The starting design was an 80-residue minibinder set against an SH3 domain-containing protein from an unclassified Mameliella.

Target sequence: GFNNCRLASASARVINVNDFVNLRAAPGLRAPIVGQLRLAERVQVPDTGRLVPLRDSQRGQTCLNICSAFAAEPQAQDLRREAEGCIAENMLWYQVVASDGNTGFVSRHFLAE

Starting binder sequence: MPITPRELVQALAAAAQMDSDSSKRVMAVLIRVLHRQGLAPELSDEDVEIVLAIARERDDEESRRLARDAERELARRRAQ

Modelled complex:
């Protein structure tokens, strides 16, 4: 089950979209679009340890800290719920390499192993 | 990927800079984890000093224990 905000594998697939999610130049839904990732597309996550908070967001930083505490205490159900919320709110992002070799950022919300 | 001791200290330091109920809960968890696992050898002297500074500002027993552990570790390193 869900026990860490980070992915355990560098190979991830795109989820939680009907068709596609935009690949962004920086963490954030307002950052310039640099590509698109399709449902179920396989992407590579070069550094699964580098989960990046939403840029210029106090909430983003709080979420990163929640994820650190949750990784240390995965049995804490309140932290689990908060971490799930942080992911669903697009507060946490990864740099990925798309199947066509393009690179950019995508919210952790749209990735699964 | 398991969280590293340095990442625990970094998260503790970041949470200490914030004034929210979530950050207070995060700090309490991180202090408990750091106390339970002990101060890892790969932590720099600066990391241990950060832990000491934060733990000393809190008024709970676990923070006091962690502060004593950090003081002993720094003393041990200086004796080498």

The binder lay mainly along a helical stretch of the target. From its second helix, V26, V29, L30 and V33 formed a hydrophobic strip around target A69, reaching N65 and I66 on one side and A72, E73 and L79 on the other. Polar contacts flanked the strip: binder S22 and R25 engaged target E82, and binder R36 paired with target E73. Binder M18 rested on target Q58, Q61 and T62. Near the binder's N-terminus, I3 lay against target S68, A71 and A72, while E7 formed a salt bridge with target R6.

All structures and binding effects described here are model predictions, and experiments might show something different. Each round edited the baseline, meaning the best design up to that point.

## Round 1: position 33

With V to Y at position 33, the binder was predicted to bind much more weakly. The valine, on the second helix, had touched target A72 and E73, whereas the tyrosine reached only A72. Farther off, binder I3 lost target A72 and binder E7 lost its salt bridge to target R6, suggesting that the bulky ring shifted how this design sat. The edit was dropped.

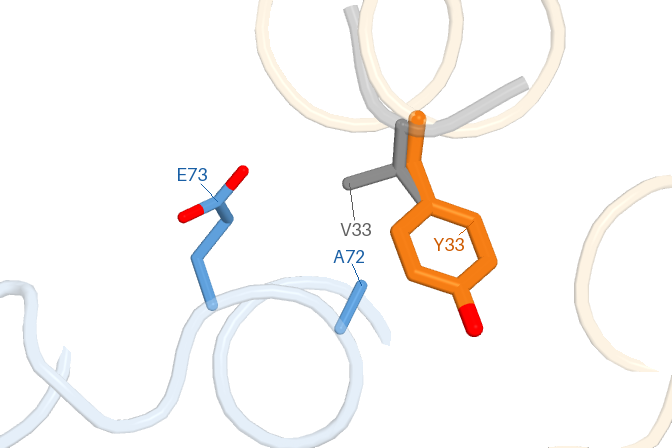
V to Y at position 33 beside target A72 and E73, with the old side chain gray, the new one orange and target residues blue. Only one of the repeated predictions is pictured each time, with dashes for its possible hydrogen bonds; the text goes by what most predictions agree on, which may be fewer bonds.

## Round 2: position 1

The edit M to N at position 1 gave a design predicted to bind more tightly. At the tip of the binder's opening loop, methionine had made a backbone hydrogen bond to target N4. Asparagine instead formed a hydrogen bond to target T48, and its short polar side chain may suit that loop better than a long greasy one. This became the baseline.

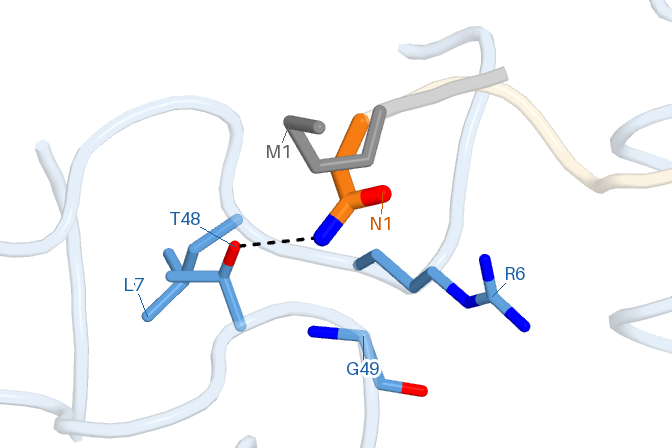
M to N at position 1, with target R6, L7, T48 and G49.

## Round 3: position 30

After L to Y at position 30, predicted binding was far weaker. The leucine had sat against target A69 in the middle of the hydrophobic strip, and with tyrosine the binder could not be placed reliably. A rigid ring probably needed more room than the gap between the helices offered. Leucine stayed.

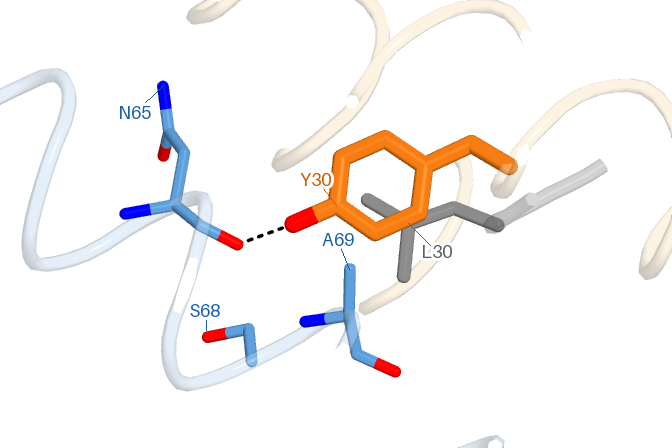
L to Y at position 30, with target N65, S68 and A69.

## Round 4: position 15

Changing A to G at position 15 left the binder predicted to bind much more weakly. Both residues only grazed target N65, so the contacts did not explain the loss. Glycine makes the backbone more flexible and may have destabilized the binder's first helix. The baseline kept its alanine.

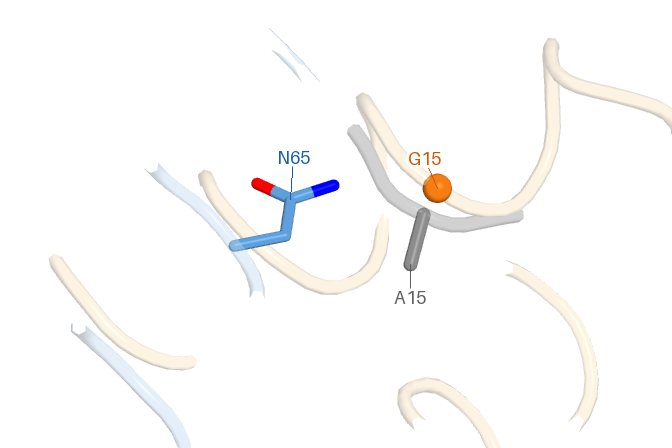
A to G at position 15, with target N65.

## Round 5: position 32

R to K at position 32 made little difference to predicted binding. From the second helix, lysine formed the same salt bridge to target E73 that arginine had, as one might expect when the positive charge is preserved. Binder P2 also gained a backbone hydrogen bond to target R6, without evident benefit. The baseline was unchanged.

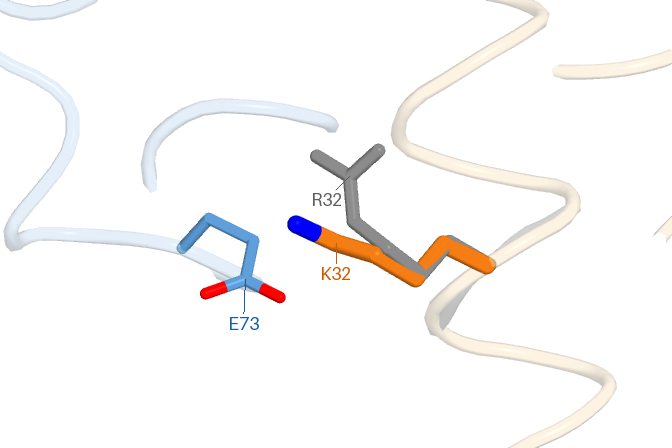
R to K at position 32, with target E73.

## Round 6: position 30

A variant with L to F at position 30 was predicted to bind far more weakly. In place of leucine's contact with target A69, there was no dependable bound arrangement. Phenylalanine lacks tyrosine's hydroxyl yet fared similarly, which pointed to the ring's size or shape as the likely problem. The edit was discarded.

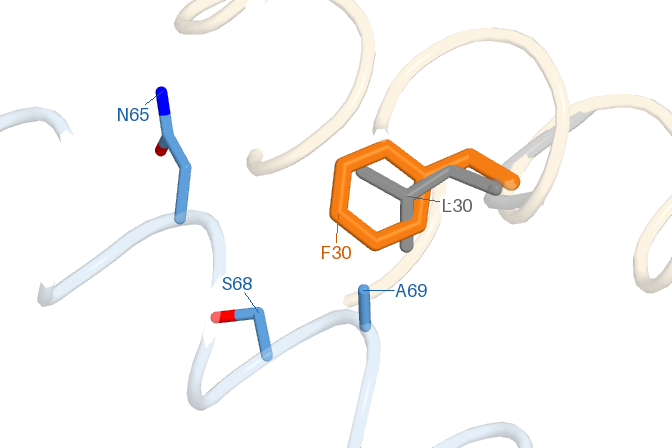
L to F at position 30, with target N65, S68 and A69.

## Round 7: position 29

V to F at position 29 sharply weakened predicted binding. The valine had nestled among target A69, E73 and L79, but the phenylalanine variant had no trustworthy placement. A compact branched side chain seemed to fill this spot already, so a ring may have pushed the helices apart. Valine was retained.

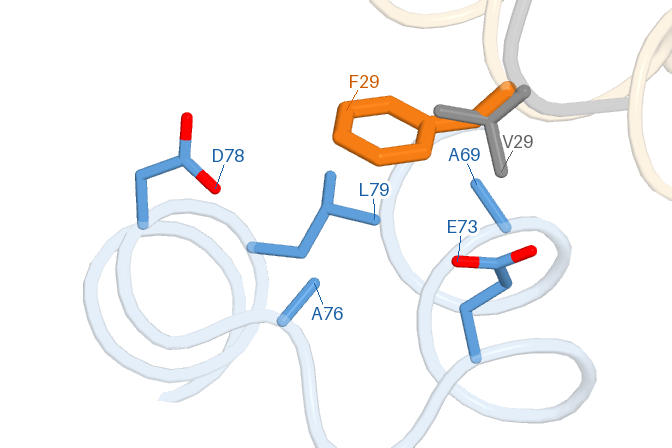
V to F at position 29, with target A69, E73, A76, D78 and L79.

## Round 8: position 7

With E to P at position 7, the design was predicted to bind much more weakly. Glutamate had paired with target R6, and the proline variant's position on the target was uncertain. Proline removes both the charge and a backbone NH, so the lost salt bridge or a distorted first helix could have been responsible. It was not carried forward.

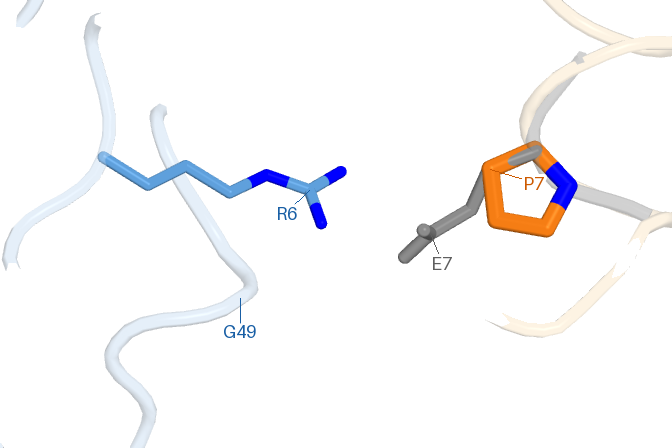
E to P at position 7, laid onto the earlier design's pose, with target R6 and G49.

## Round 9: positions 7 and 8

Together, E to Q at position 7 and L to V at position 8 made predicted binding much weaker. The glutamate's salt bridge to target R6 and the leucine's light touch on target S68 and A72 both vanished, and neither replacement held a consistent contact. Glutamine is neutral, while valine is shorter than leucine and less comfortable in a helix. Either edit could have mattered, and both were dropped.

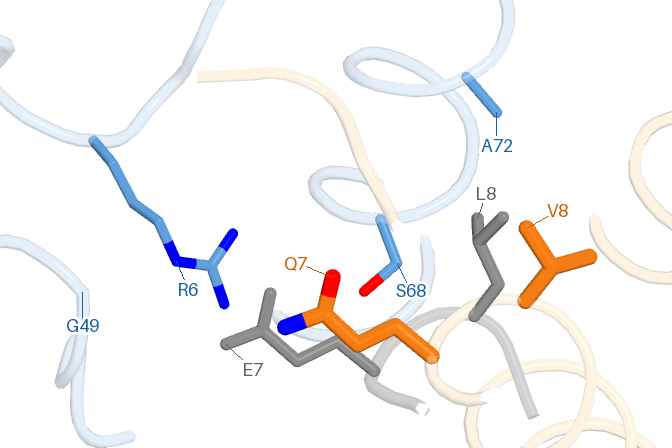
E to Q at position 7 and L to V at position 8, with target R6, G49, S68 and A72.

## Round 10: position 26

The binder carrying V to L at position 26 was predicted to bind far more weakly. Valine had fitted against target N65 and I66, whereas leucine left the complex without a reliable structure. Both are hydrophobic, so this part of the second helix appeared sensitive to even a small change in length and branching. The baseline stood.

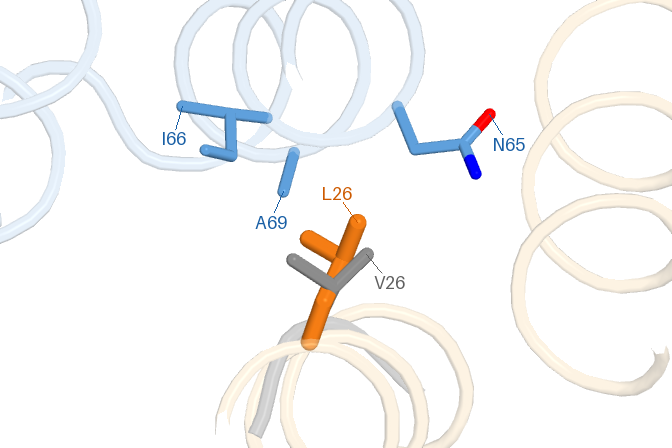
V to L at position 26, laid onto the earlier design's pose, with target N65, I66 and A69.

## Round 11: positions 14 and 33

Combining A to Q at position 14 with V to Y at position 33 produced a binder predicted to bind more tightly. On the first helix, alanine had only brushed target Q61 and N65, while the longer glutamine reached Q61 with a hydrogen bond. Tyrosine again kept target A72 and gave up E73. Elsewhere, binder N1 gained contacts with target D47 and G49, binder I3 met target R6, and binder R32 lost its salt bridge to target E73.

Both edits entered the baseline. The same tyrosine had been costly in round 1, so its effect may depend on the rest of the binder, or the glutamine may have outweighed it. Glutamine was never tested alone, leaving the credit unresolved.

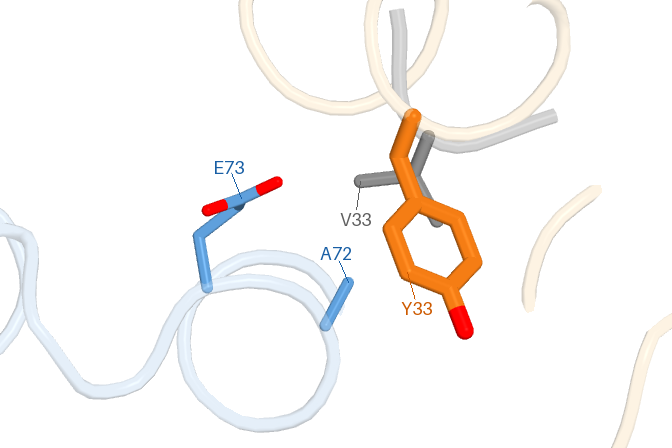
V to Y at position 33, with target A72 and E73.

## Round 12: position 20

S to D at position 20 tightened predicted binding. In the loop between the binder's first two helices, serine had made no lasting target contact, and aspartate only skimmed target T62. Binder S22 gained packing against target I66, while binder N1 lost its hydrogen bond to target D47. These small shifts did not clearly explain the gain, though aspartate may have steadied the turn into the second helix. The variant became the baseline.

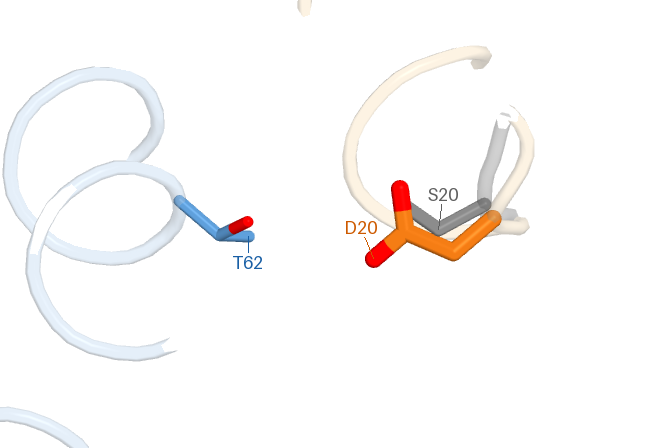
S to D at position 20, with target T62.

## Round 13: position 14

With Q to E at position 14, the design was predicted to bind about as tightly as before. Glutamate still lay against target Q61 but lacked glutamine's hydrogen bond. That bond therefore seemed dispensable, and the reach of the side chain may have counted for more. Glutamine remained.

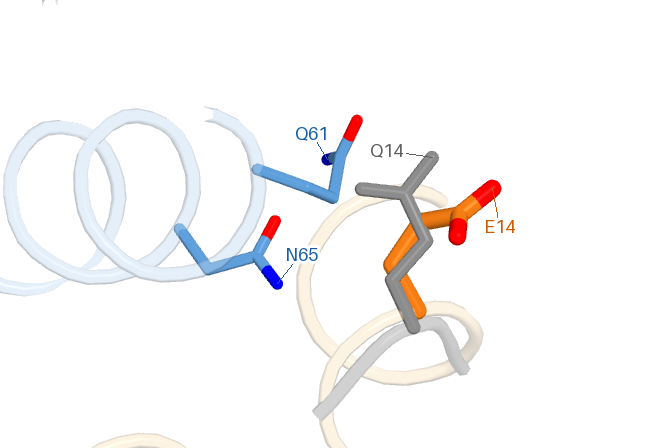
Q to E at position 14, with target Q61 and N65.

## Round 14: positions 22 and 30

The pair S to D at position 22 and L to D at position 30 was predicted to bind much more weakly. Serine had touched target I66 and hydrogen-bonded to target E82, and leucine had covered target A69. The variant could not be positioned with confidence. One aspartate might have repelled E82 and the other buried a charge in the hydrophobic strip, but their effects could not be separated. Neither was kept.

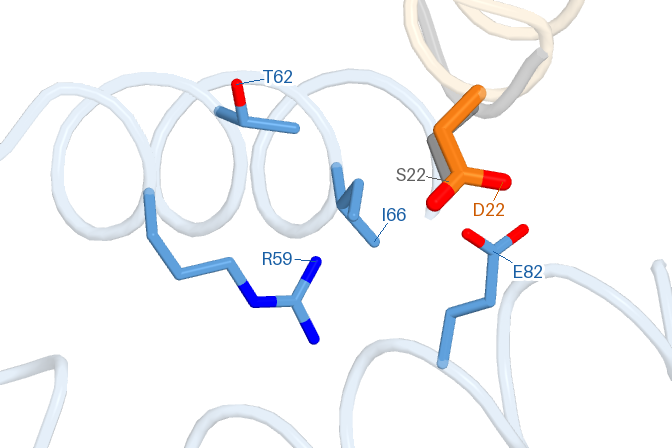
S to D at position 22, laid onto the earlier design's pose, with target R59, T62, I66 and E82.

## Round 15: position 3

Following I to A at position 3, the binder was predicted to bind more weakly. Isoleucine had packed against target R6, S68 and A71 from the opening loop, and alanine scarcely reached them. Binder N1 and L8 picked up contacts nearby, while binder S22 lost target I66. The rearrangement apparently did not make up for the missing hydrophobic bulk, and isoleucine stayed.

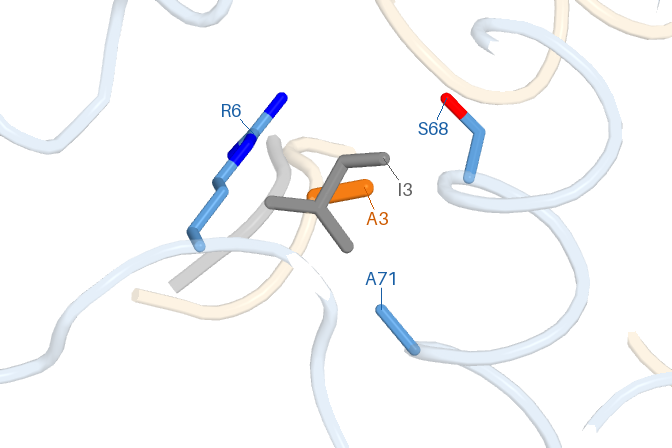
I to A at position 3, with target R6, S68 and A71.

## Round 16: position 22

S to G at position 22 left predicted binding essentially unchanged. Serine's packing on target I66 and hydrogen bond to target E82 gave way to glancing contacts with those residues and T62. Binder I3 lost target R6, but binder D20 gained a hydrogen bond to target T62 and binder M18 met target Q58, perhaps in compensation. The baseline was retained.

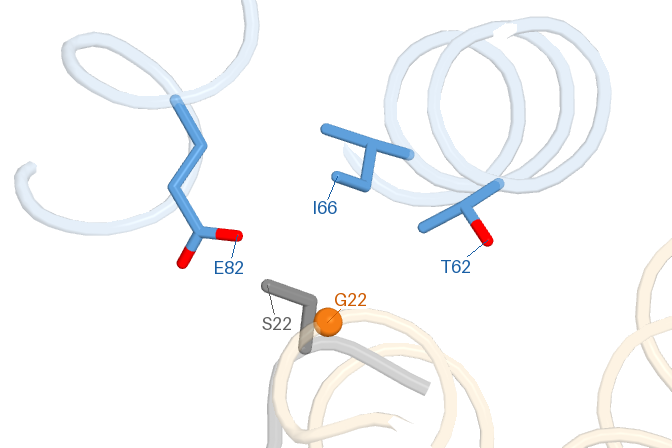
S to G at position 22, with target T62, I66 and E82.

## The final design

The best design came from round 12. It carried M to N at position 1, A to Q at position 14, S to D at position 20 and V to Y at position 33. It was predicted to bind much more tightly than the starting design, with a confidently modelled interface.

Final binder sequence: NPITPRELVQALAQAAQMDDDSSKRVMAVLIRYLHRQGLAPELSDEDVEIVLAIARERDDEESRRLARDAERELARRRAQ

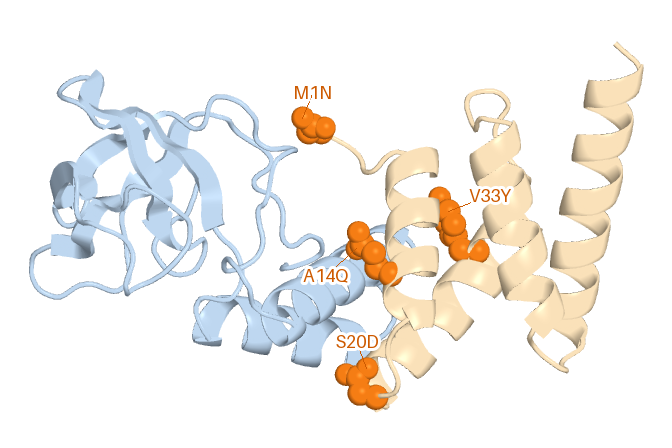
The whole final complex, with the target pale blue, the binder pale orange and side chains that differ from the start as orange spheres.

The predictions favored a closely fitted aliphatic core, with binder V26, V29 and L30 covering target N65, I66, A69 and L79. They disfavored leucine at 26, rings at 29 or 30, and paired aspartates at 22 and 30. Tyrosine at 33, against target A72, appeared in an improved design only alongside the edits at 1 and 14.

Near the binder's N-terminus, the predictions favored polar asparagine at 1 by target T48, a substantial hydrophobic side chain at 3, and keeping E7 opposite target R6 together with L8. Proline at 7 and glycine at 15 were best avoided. Either glutamine or glutamate served at 14 beside target Q61, and aspartate was preferred to serine at 20. Positions 22 and 32 tolerated glycine and lysine, respectively. Binder M18 on target Q61 and T62, and the salt bridges from binder R25 and R36 to target E82 and E73, persisted in the final model, although no edit tested their importance.